Engineer: The target is a gamma-glutamylcyclotransferase family protein from Gammaproteobacteria: MQHLHQAIQHCPRVAVYGTLKYGHRNHHWLNGADMLGQDRLTGITLYDLGPYPGAKLTPSTGVTVEVYAIYAEQLARLDELEDYLHNSPDKGMYDRRVLATQYGDAWCYIYNPPVEATSQIKSGEW

The starting antibody Fv, numbered sequentially along each chain, is: VH: QVQLVQSGAEVKKPGASVKVSCKAFGYDFTFSIIHWVRQAPGQGLEWVGWINNEDGETNYAQKFQGRVTMTRDTSISTAYMELSRLRSDDTAVYYCARYDKKSEALIIWGQGTMVTVSS VL: DIQMTQSPSSVSASVGDRVTIACRASESIDSDLNWYQQRPGKAPQLLIYAASWLYSGVPSRFSGSGSGTDFTLTINSLQPEDFATYYCQQYDSYPLTFGGGTKLEIK

Structure prediction before any mutation:
Amino acid sequence: MQHLHQAIQHCPRVAVYGTLKYGHRNHHWLNGADMLGQDRLTGITLYDLGPYPGAKLTPSTGVTVEVYAIYAEQLARLDELEDYLHNSPDKGMYDRRVLATQYGDAWCYIYNPPVEATSQIKSGEW
Amino acid sequence: QVQLVQSGAEVKKPGASVKVSCKAFGYDFTFSIIHWVRQAPGQGLEWVGWINNEDGETNYAQKFQGRVTMTRDTSISTAYMELSRLRSDDTAVYYCARYDKKSEALIIWGQGTMVTVSS
Amino acid sequence: DIQMTQSPSSVSASVGDRVTIACRASESIDSDLNWYQQRPGKAPQLLIYAASWLYSGVPSRFSGSGSGTDFTLTINSLQPEDFATYYCQQYDSYPLTFGGGTKLEIK
Repeated sequence: MQHLHQAIQHCPRVAVYGTLKYGHRNHHWLNGADMLGQDRLTGITLYDLGPYPGAKLTPSTGVTVEVYAIYAEQLARLDELEDYLHNSPDKGMYDRRVLATQYGDAWCYIYNPPVEATSQIKSGEW
Repeated sequence: QVQLVQSGAEVKKPGASVKVSCKAFGYDFTFSIIHWVRQAPGQGLEWVGWINNEDGETNYAQKFQGRVTMTRDTSISTAYMELSRLRSDDTAVYYCARYDKKSEALIIWGQGTMVTVSS
Repeated sequence: DIQMTQSPSSVSASVGDRVTIACRASESIDSDLNWYQQRPGKAPQLLIYAASWLYSGVPSRFSGSGSGTDFTLTINSLQPEDFATYYCQQYDSYPLTFGGGTKLEIK
């Protein structure tokens, strides 16, 4: 829990682009979190991975995200969902990085495995 | 490295109980789900149940209901499966496995614990 | 309970061959099916989730297809490390159930 409290102290928001978005199957993991609004991030590129998407830290024409205010216990549950390993961030299914949004800095999950260029979601919409 | 390490092999008599441990390394055990799956010698895989490490909630296959108890100790990142009133057809390798919520699959498996029940 | 029937129960093949393994569910499970590989003396490892999606690090010679009740695992251009037992597993409803396995042996 200590590393999660430090992460929230550093950045108390998450930007989500996939199955965590409102109306999608994993949104319930954000129950109790305040939605701050929608943004479009040009610092990430969105890829289709089948039942869920992934983002790479590469420039694009934009990816639509929803930004939520979260607390440490919510972040812990999201980290489990995304297989984020705080001691070995490059070894999990997703890493997470701080990105700027119009609502302030937010954590964003970044897909670690290789992606196919042909699976890019050019619209930036999941 | 992410791994699950199980306790050593057990030899038991019919009517006894066995408790197998499963210690997690390299990830946050507290918010994960551990499944238990067994495999009798020369046979296929059989689901026993799961435990949610966060709140201790369990779900057991009906054939084990009343004989199996799954617990965990989050302070040492360890899940346990206890099977009571053992009989010879409980002889199997017992695996613990980490459930991945995103793929809904068992992505990391322990090495297995052989439990032999013989008179 | 949903019964999973695998066929064949065993298959003998050579390196470089293409092998197809079938899995049938006793009722519709949509695409709620995983495939596992188990090498002798080892724990199972995930190959394919949601019927057709390769798990991270799994070679592209593996593929899965099907929905509803009929599913297949295909291995193109067999490698020596592919000689193992393969299990399908449904997660549409409890109890979770596995197929009986298909043992792939070197010819």

Analyst: All structures and outcomes here are computed predictions, not measurements.

Engineer: The first variant is H:F31->E, in the heavy chain's CDR-H1. The phenylalanine rests against target M1, E73 and A76. What's the predicted binding outcome?

Analyst: A large reduction, with no reliable placement of the antibody. Glutamate probably fits poorly because it gives up the ring's packing and brings negative charge toward target E73.

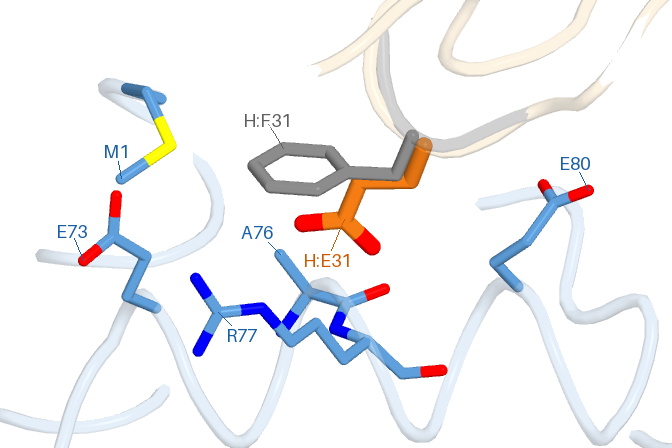
H:F31->E laid onto the earlier pose, with the old side chain gray, the new one orange, and target M1, E73, A76, R77 and E80 blue. Dashes in these pictures mark polar contacts in a single prediction; some don't hold up in repeat predictions, and the text doesn't count them.

Engineer: In CDR-H1, H:G26 grazes target L85, and H:Y27 grazes E80 and L85. Would H:G26->L with H:Y27->I likely compromise the binder's hold?

Analyst: Yes, severely, in the prediction. No trustworthy complex emerges. Such light contacts hardly explain the loss, though the glycine or the ring may help shape the loop.

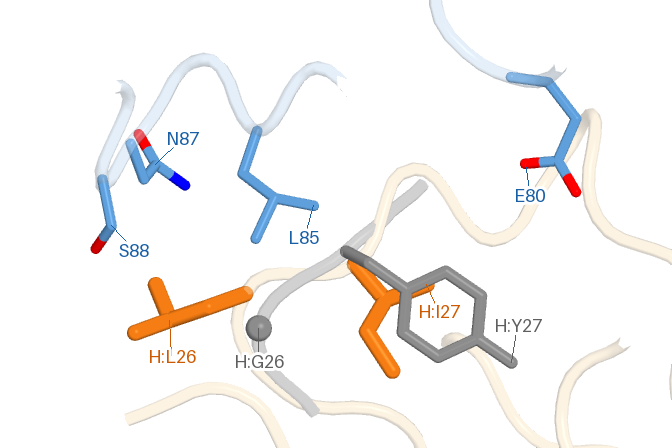
H:G26->L and H:Y27->I with target E80, L85, N87 and S88.

Engineer: H:S32 in CDR-H1 just reaches target E80, and the light chain's L:S56 in CDR-L2 just reaches target P113. What would you anticipate from H:S32->N with L:S56->T?

Analyst: A steep decline in predicted binding, leaving the pose uncertain. Both side chains grow, so crowding is possible, but neither change can be singled out.

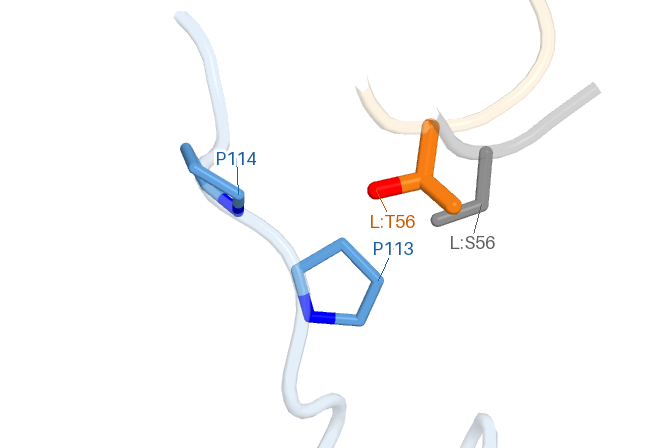
L:S56->T with target P113 and P114.

Engineer: Next come H:G26->K and, in CDR-H3, H:Y99->Q. The old residues brush target L85 and E80, respectively. Is binding impaired?

Analyst: Yes, modelled binding is badly impaired, with no dependable pose. Both variants replacing H:G26 fare poorly, suggesting the loop needs glycine's backbone freedom, although each includes another change.

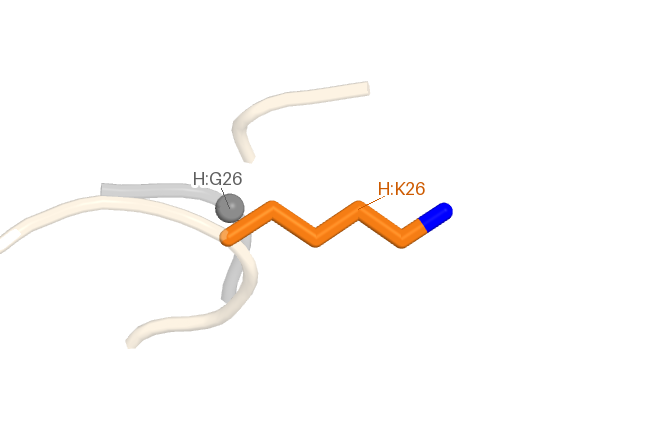
H:G26->K laid onto the earlier pose, with no target residue close enough to draw.

Engineer: H:K102 in CDR-H3 lies against target Y52 and Y94, hydrogen-bonds to Y94 and forms a salt bridge with E82. L:S93 in CDR-L3 has no consistent contact. True or false: H:K102->H with L:S93->E strengthens binding.

Analyst: False; predicted binding gets much weaker, and the new contacts are uncertain. Histidine is shorter and mostly neutral, so it probably cannot keep the salt bridge. The light-chain change may also contribute.

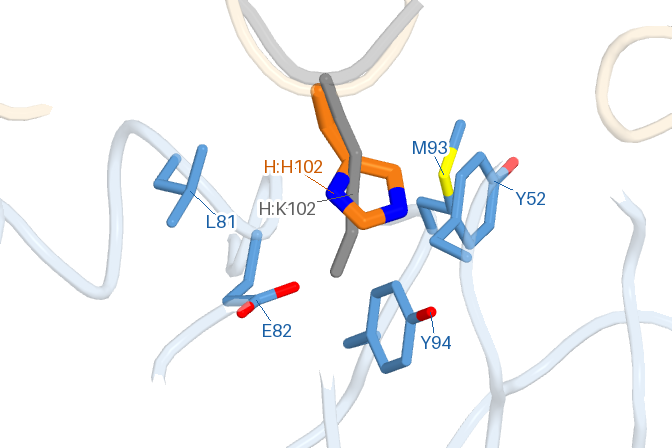
H:K102->H with target Y52, L81, E82, M93 and Y94.

Engineer: H:D28 in CDR-H1 skims target residues H3, L4 and E80, while L:W53 in CDR-L2 covers target L49, G50 and P51. Will the target be bound less tightly after H:D28->T with L:W53->Y?

Analyst: Yes, far less tightly, by prediction, and without a convincing pose. The lost charge or the smaller ring could be responsible; this pair cannot separate them.

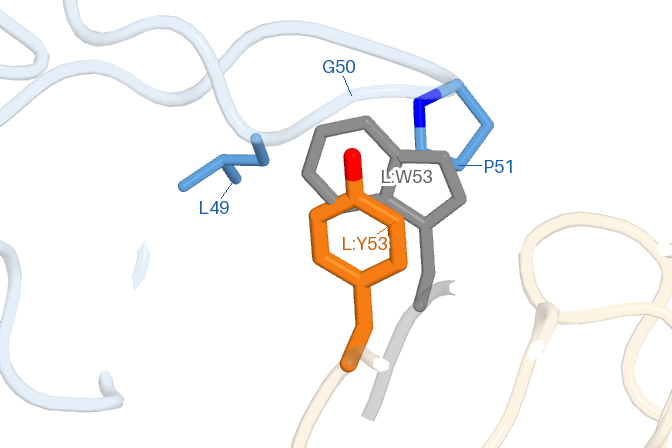
L:W53->Y with target L49, G50 and P51.

Engineer: What's the binding outcome of H:Y27->W with L:W53->G? The old tyrosine lightly touches target E80 and L85, and the old tryptophan lies across target L49 to P51.

Analyst: A large predicted reduction, with no settled arrangement. Glycine leaves no side chain to cover that target loop, a plausible cost, and the bulkier H:W27 might also disturb CDR-H1.

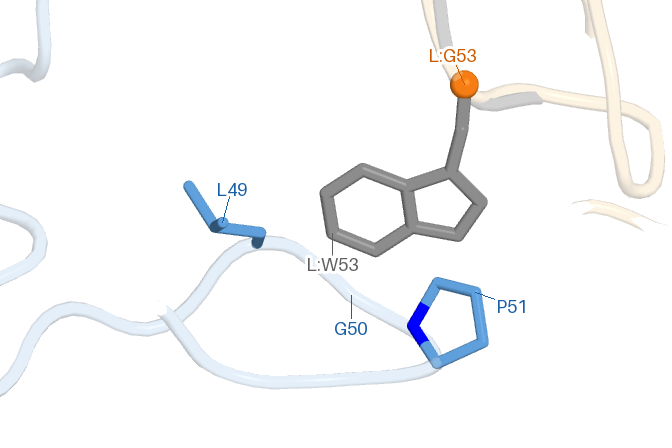
L:W53->G laid onto the earlier pose, with target L49, G50 and P51.

Engineer: Back to the phenylalanine against target M1, E73 and A76. Would H:F31->Y likely compromise the hold?

Analyst: Unlikely; the hold is predicted to tighten, and this variant replaces the start as the incumbent. Tyrosine packs against target A76, R77 and E80, further along the helix. It probably keeps the ring packing that glutamate lacks, while its hydroxyl suits the charged surroundings better than bare phenylalanine.

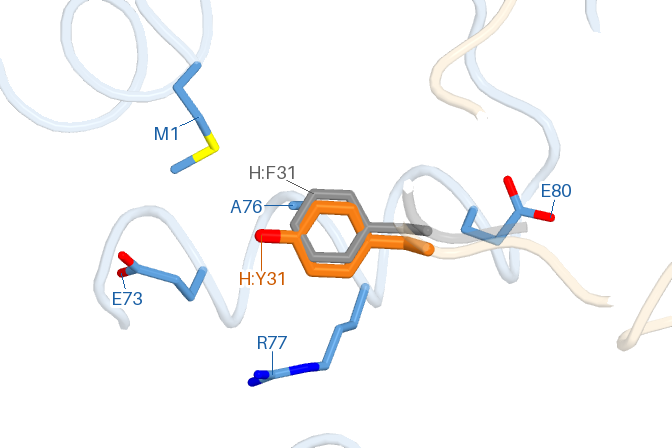
H:F31->Y with target M1, E73, A76, R77 and E80.

Engineer: In this incumbent, H:E54 in CDR-H2 forms a salt bridge with target R77. H:K102 forms one with target E82 and leans on Y52 and Y94. What would you anticipate from H:E54->N with H:K102->N?

Analyst: A sharp decline in computed binding, with no credible pose. Neutral asparagines remove both salt bridges, the likely cause, though their separate costs are unknown.

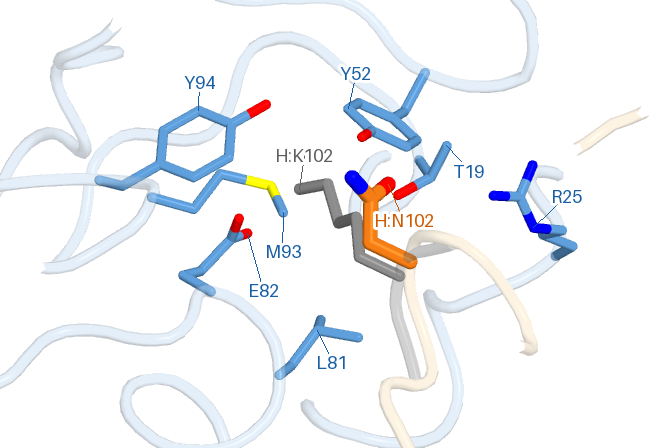
H:K102->N laid onto the earlier pose, with target residues including R25, Y52, E82 and Y94.

Engineer: H:Y99 only grazes target E80, and L:W53 now spans target D48, L49, G50 and P51. Is binding impaired by H:Y99->L with L:W53->Y?

Analyst: Not at all; predicted binding is greatly enhanced, and both changes enter the incumbent. H:L99 still only grazes E80, and L:Y53 covers target L49 to P51, so the contacts don't explain the gain. Since L:Y53 is acceptable here, suspicion for its earlier poor showing shifts toward H:D28->T, although the background differs.

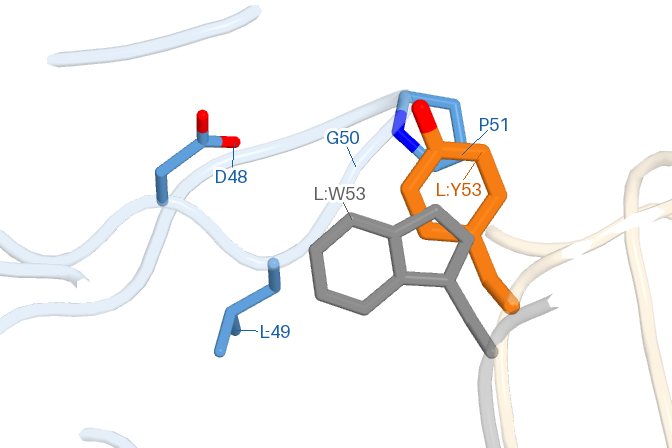
L:W53->Y with target D48, L49, G50 and P51.

Engineer: H:D28 still skims target H3, L4 and E80, and H:D100 in CDR-H3 sits near target D83, another negative charge. True or false: H:D28->S with H:D100->N strengthens binding.

Analyst: False; modelled binding gets far weaker. H:S28 grazes only E80, while H:N100 hydrogen-bonds to D83. Elsewhere, H:K102 loses a backbone hydrogen bond to target R25, and L:Y49 loses its bond to target L49's backbone and its packing on P51. The asparagine's local chemistry looks favorable, so replacing H:D28 is again the likelier problem.

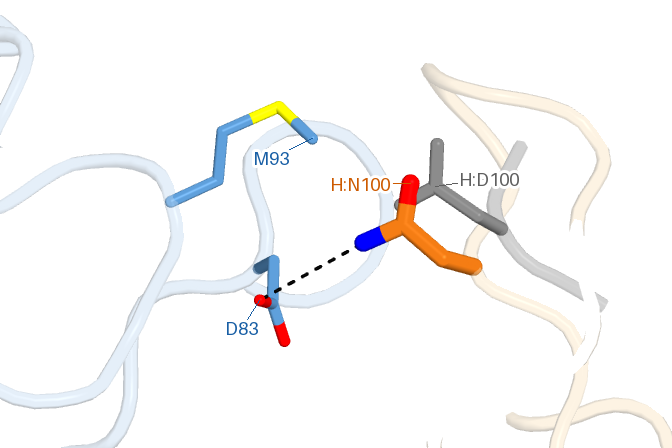
H:D100->N with target D83 and M93.

Engineer: H:I107 in CDR-H3 makes no lasting target contact. Will the target be bound less tightly after H:I107->F?

Analyst: No, about equally tightly in the prediction, so the incumbent keeps isoleucine. The ring meets target D83, and H:D100 no longer sits close to that charge. A nonpolar ring may gain little against a carboxylate.

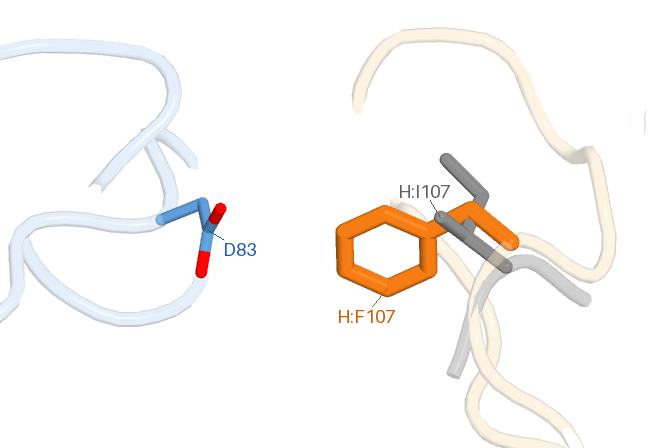
H:I107->F with target D83.

Engineer: The incumbent still has H:D100 near target D83, and its CDR-H3 neighbor H:K101 packs against target E80 and L81. What's the binding outcome of H:D100->N with H:K101->L?

Analyst: A predicted improvement, and both changes are kept. H:N100 lightly touches target D83 and M93, while H:L101 nestles against W29, E80 and L81. H:K102 gains packing on target M93 but loses its backbone bond to R25, and L:Y55 loses its packing on M93. Relieved repulsion and better hydrophobic packing could both contribute. This also supports suspecting H:D28->S in the earlier pair.

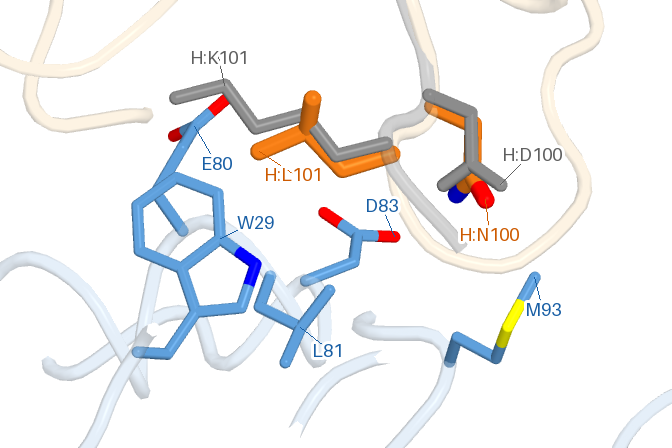
H:K101->L and H:D100->N with target W29, E80, L81, D83 and M93.

Engineer: Framework residue L:Y49 lies against target P51 and Y52, hydrogen-bonding to Y52 and the backbone of target L49. L:A50 in CDR-L2 also meets P51. Would L:Y49->K with L:A50->M likely compromise the hold?

Analyst: Yes, the hold is expected to weaken, so the incumbent stands. L:K49 keeps only the hydrogen bond to Y52, and L:M50 still meets P51. Losing the tyrosine's packing and backbone bond is the probable cost, though methionine's effect isn't isolated.

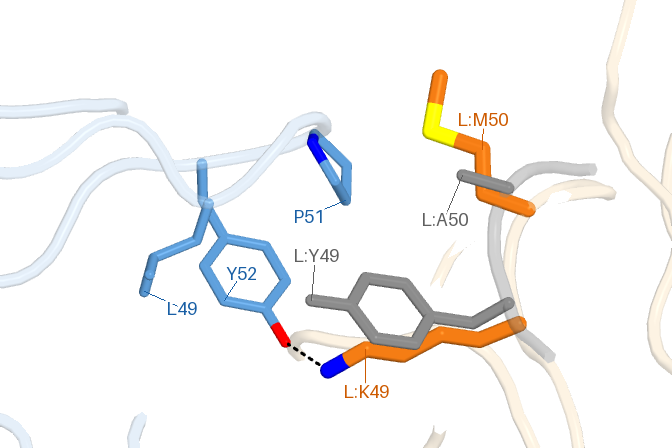
L:Y49->K and L:A50->M with target L49, P51 and Y52.

Engineer: Which design ranks best overall?

Analyst: The one carrying H:F31->Y, H:Y99->L, H:D100->N, H:K101->L and L:W53->Y. Its predicted binding is far better than the start's, and its interface is confidently modelled: VH: QVQLVQSGAEVKKPGASVKVSCKAFGYDFTYSIIHWVRQAPGQGLEWVGWINNEDGETNYAQKFQGRVTMTRDTSISTAYMELSRLRSDDTAVYYCARLNLKSEALIIWGQGTMVTVSS VL: DIQMTQSPSSVSASVGDRVTIACRASESIDSDLNWYQQRPGKAPQLLIYAASYLYSGVPSRFSGSGSGTDFTLTINSLQPEDFATYYCQQYDSYPLTFGGGTKLEIK

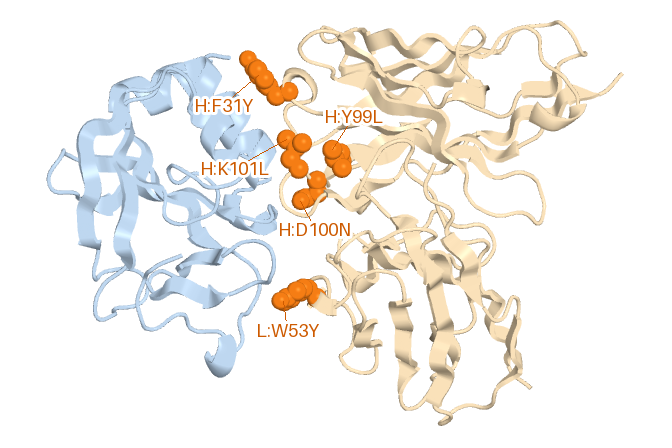
The whole final complex, with the target pale blue, the binder pale orange, and side chains that differ from the start as orange spheres.

Engineer: What does this target want from a binder?

Analyst: The predictions favor complementary charges: H:R98 with target E80 and D83, H:K102 with E82, H:E54 with R77, and H:E104 with R25. They also favor tyrosines, with H:Y31 on the target helix at A76, R77 and E80, and L:Y49 and L:Y53 on the target loop from L49 to Y52. Small side chains add packing: H:V2 on target L85, L:A50 on P51 and L:S56 on P113.

In CDR-H3, they favor hydrophobic H:L101 by target W29 and L81, neutral H:N100 by D83, and H:L99, though each arrives in a pair. Only the gain from H:Y31 is isolated.

They argue against an acid in place of H:Y31, and against stripping the light-chain rings or the salt bridges. Variants replacing H:G26, H:Y27, H:D28 or H:S32 all fare much worse, always alongside another change, so even lightly touching CDR-H1 residues deserve caution.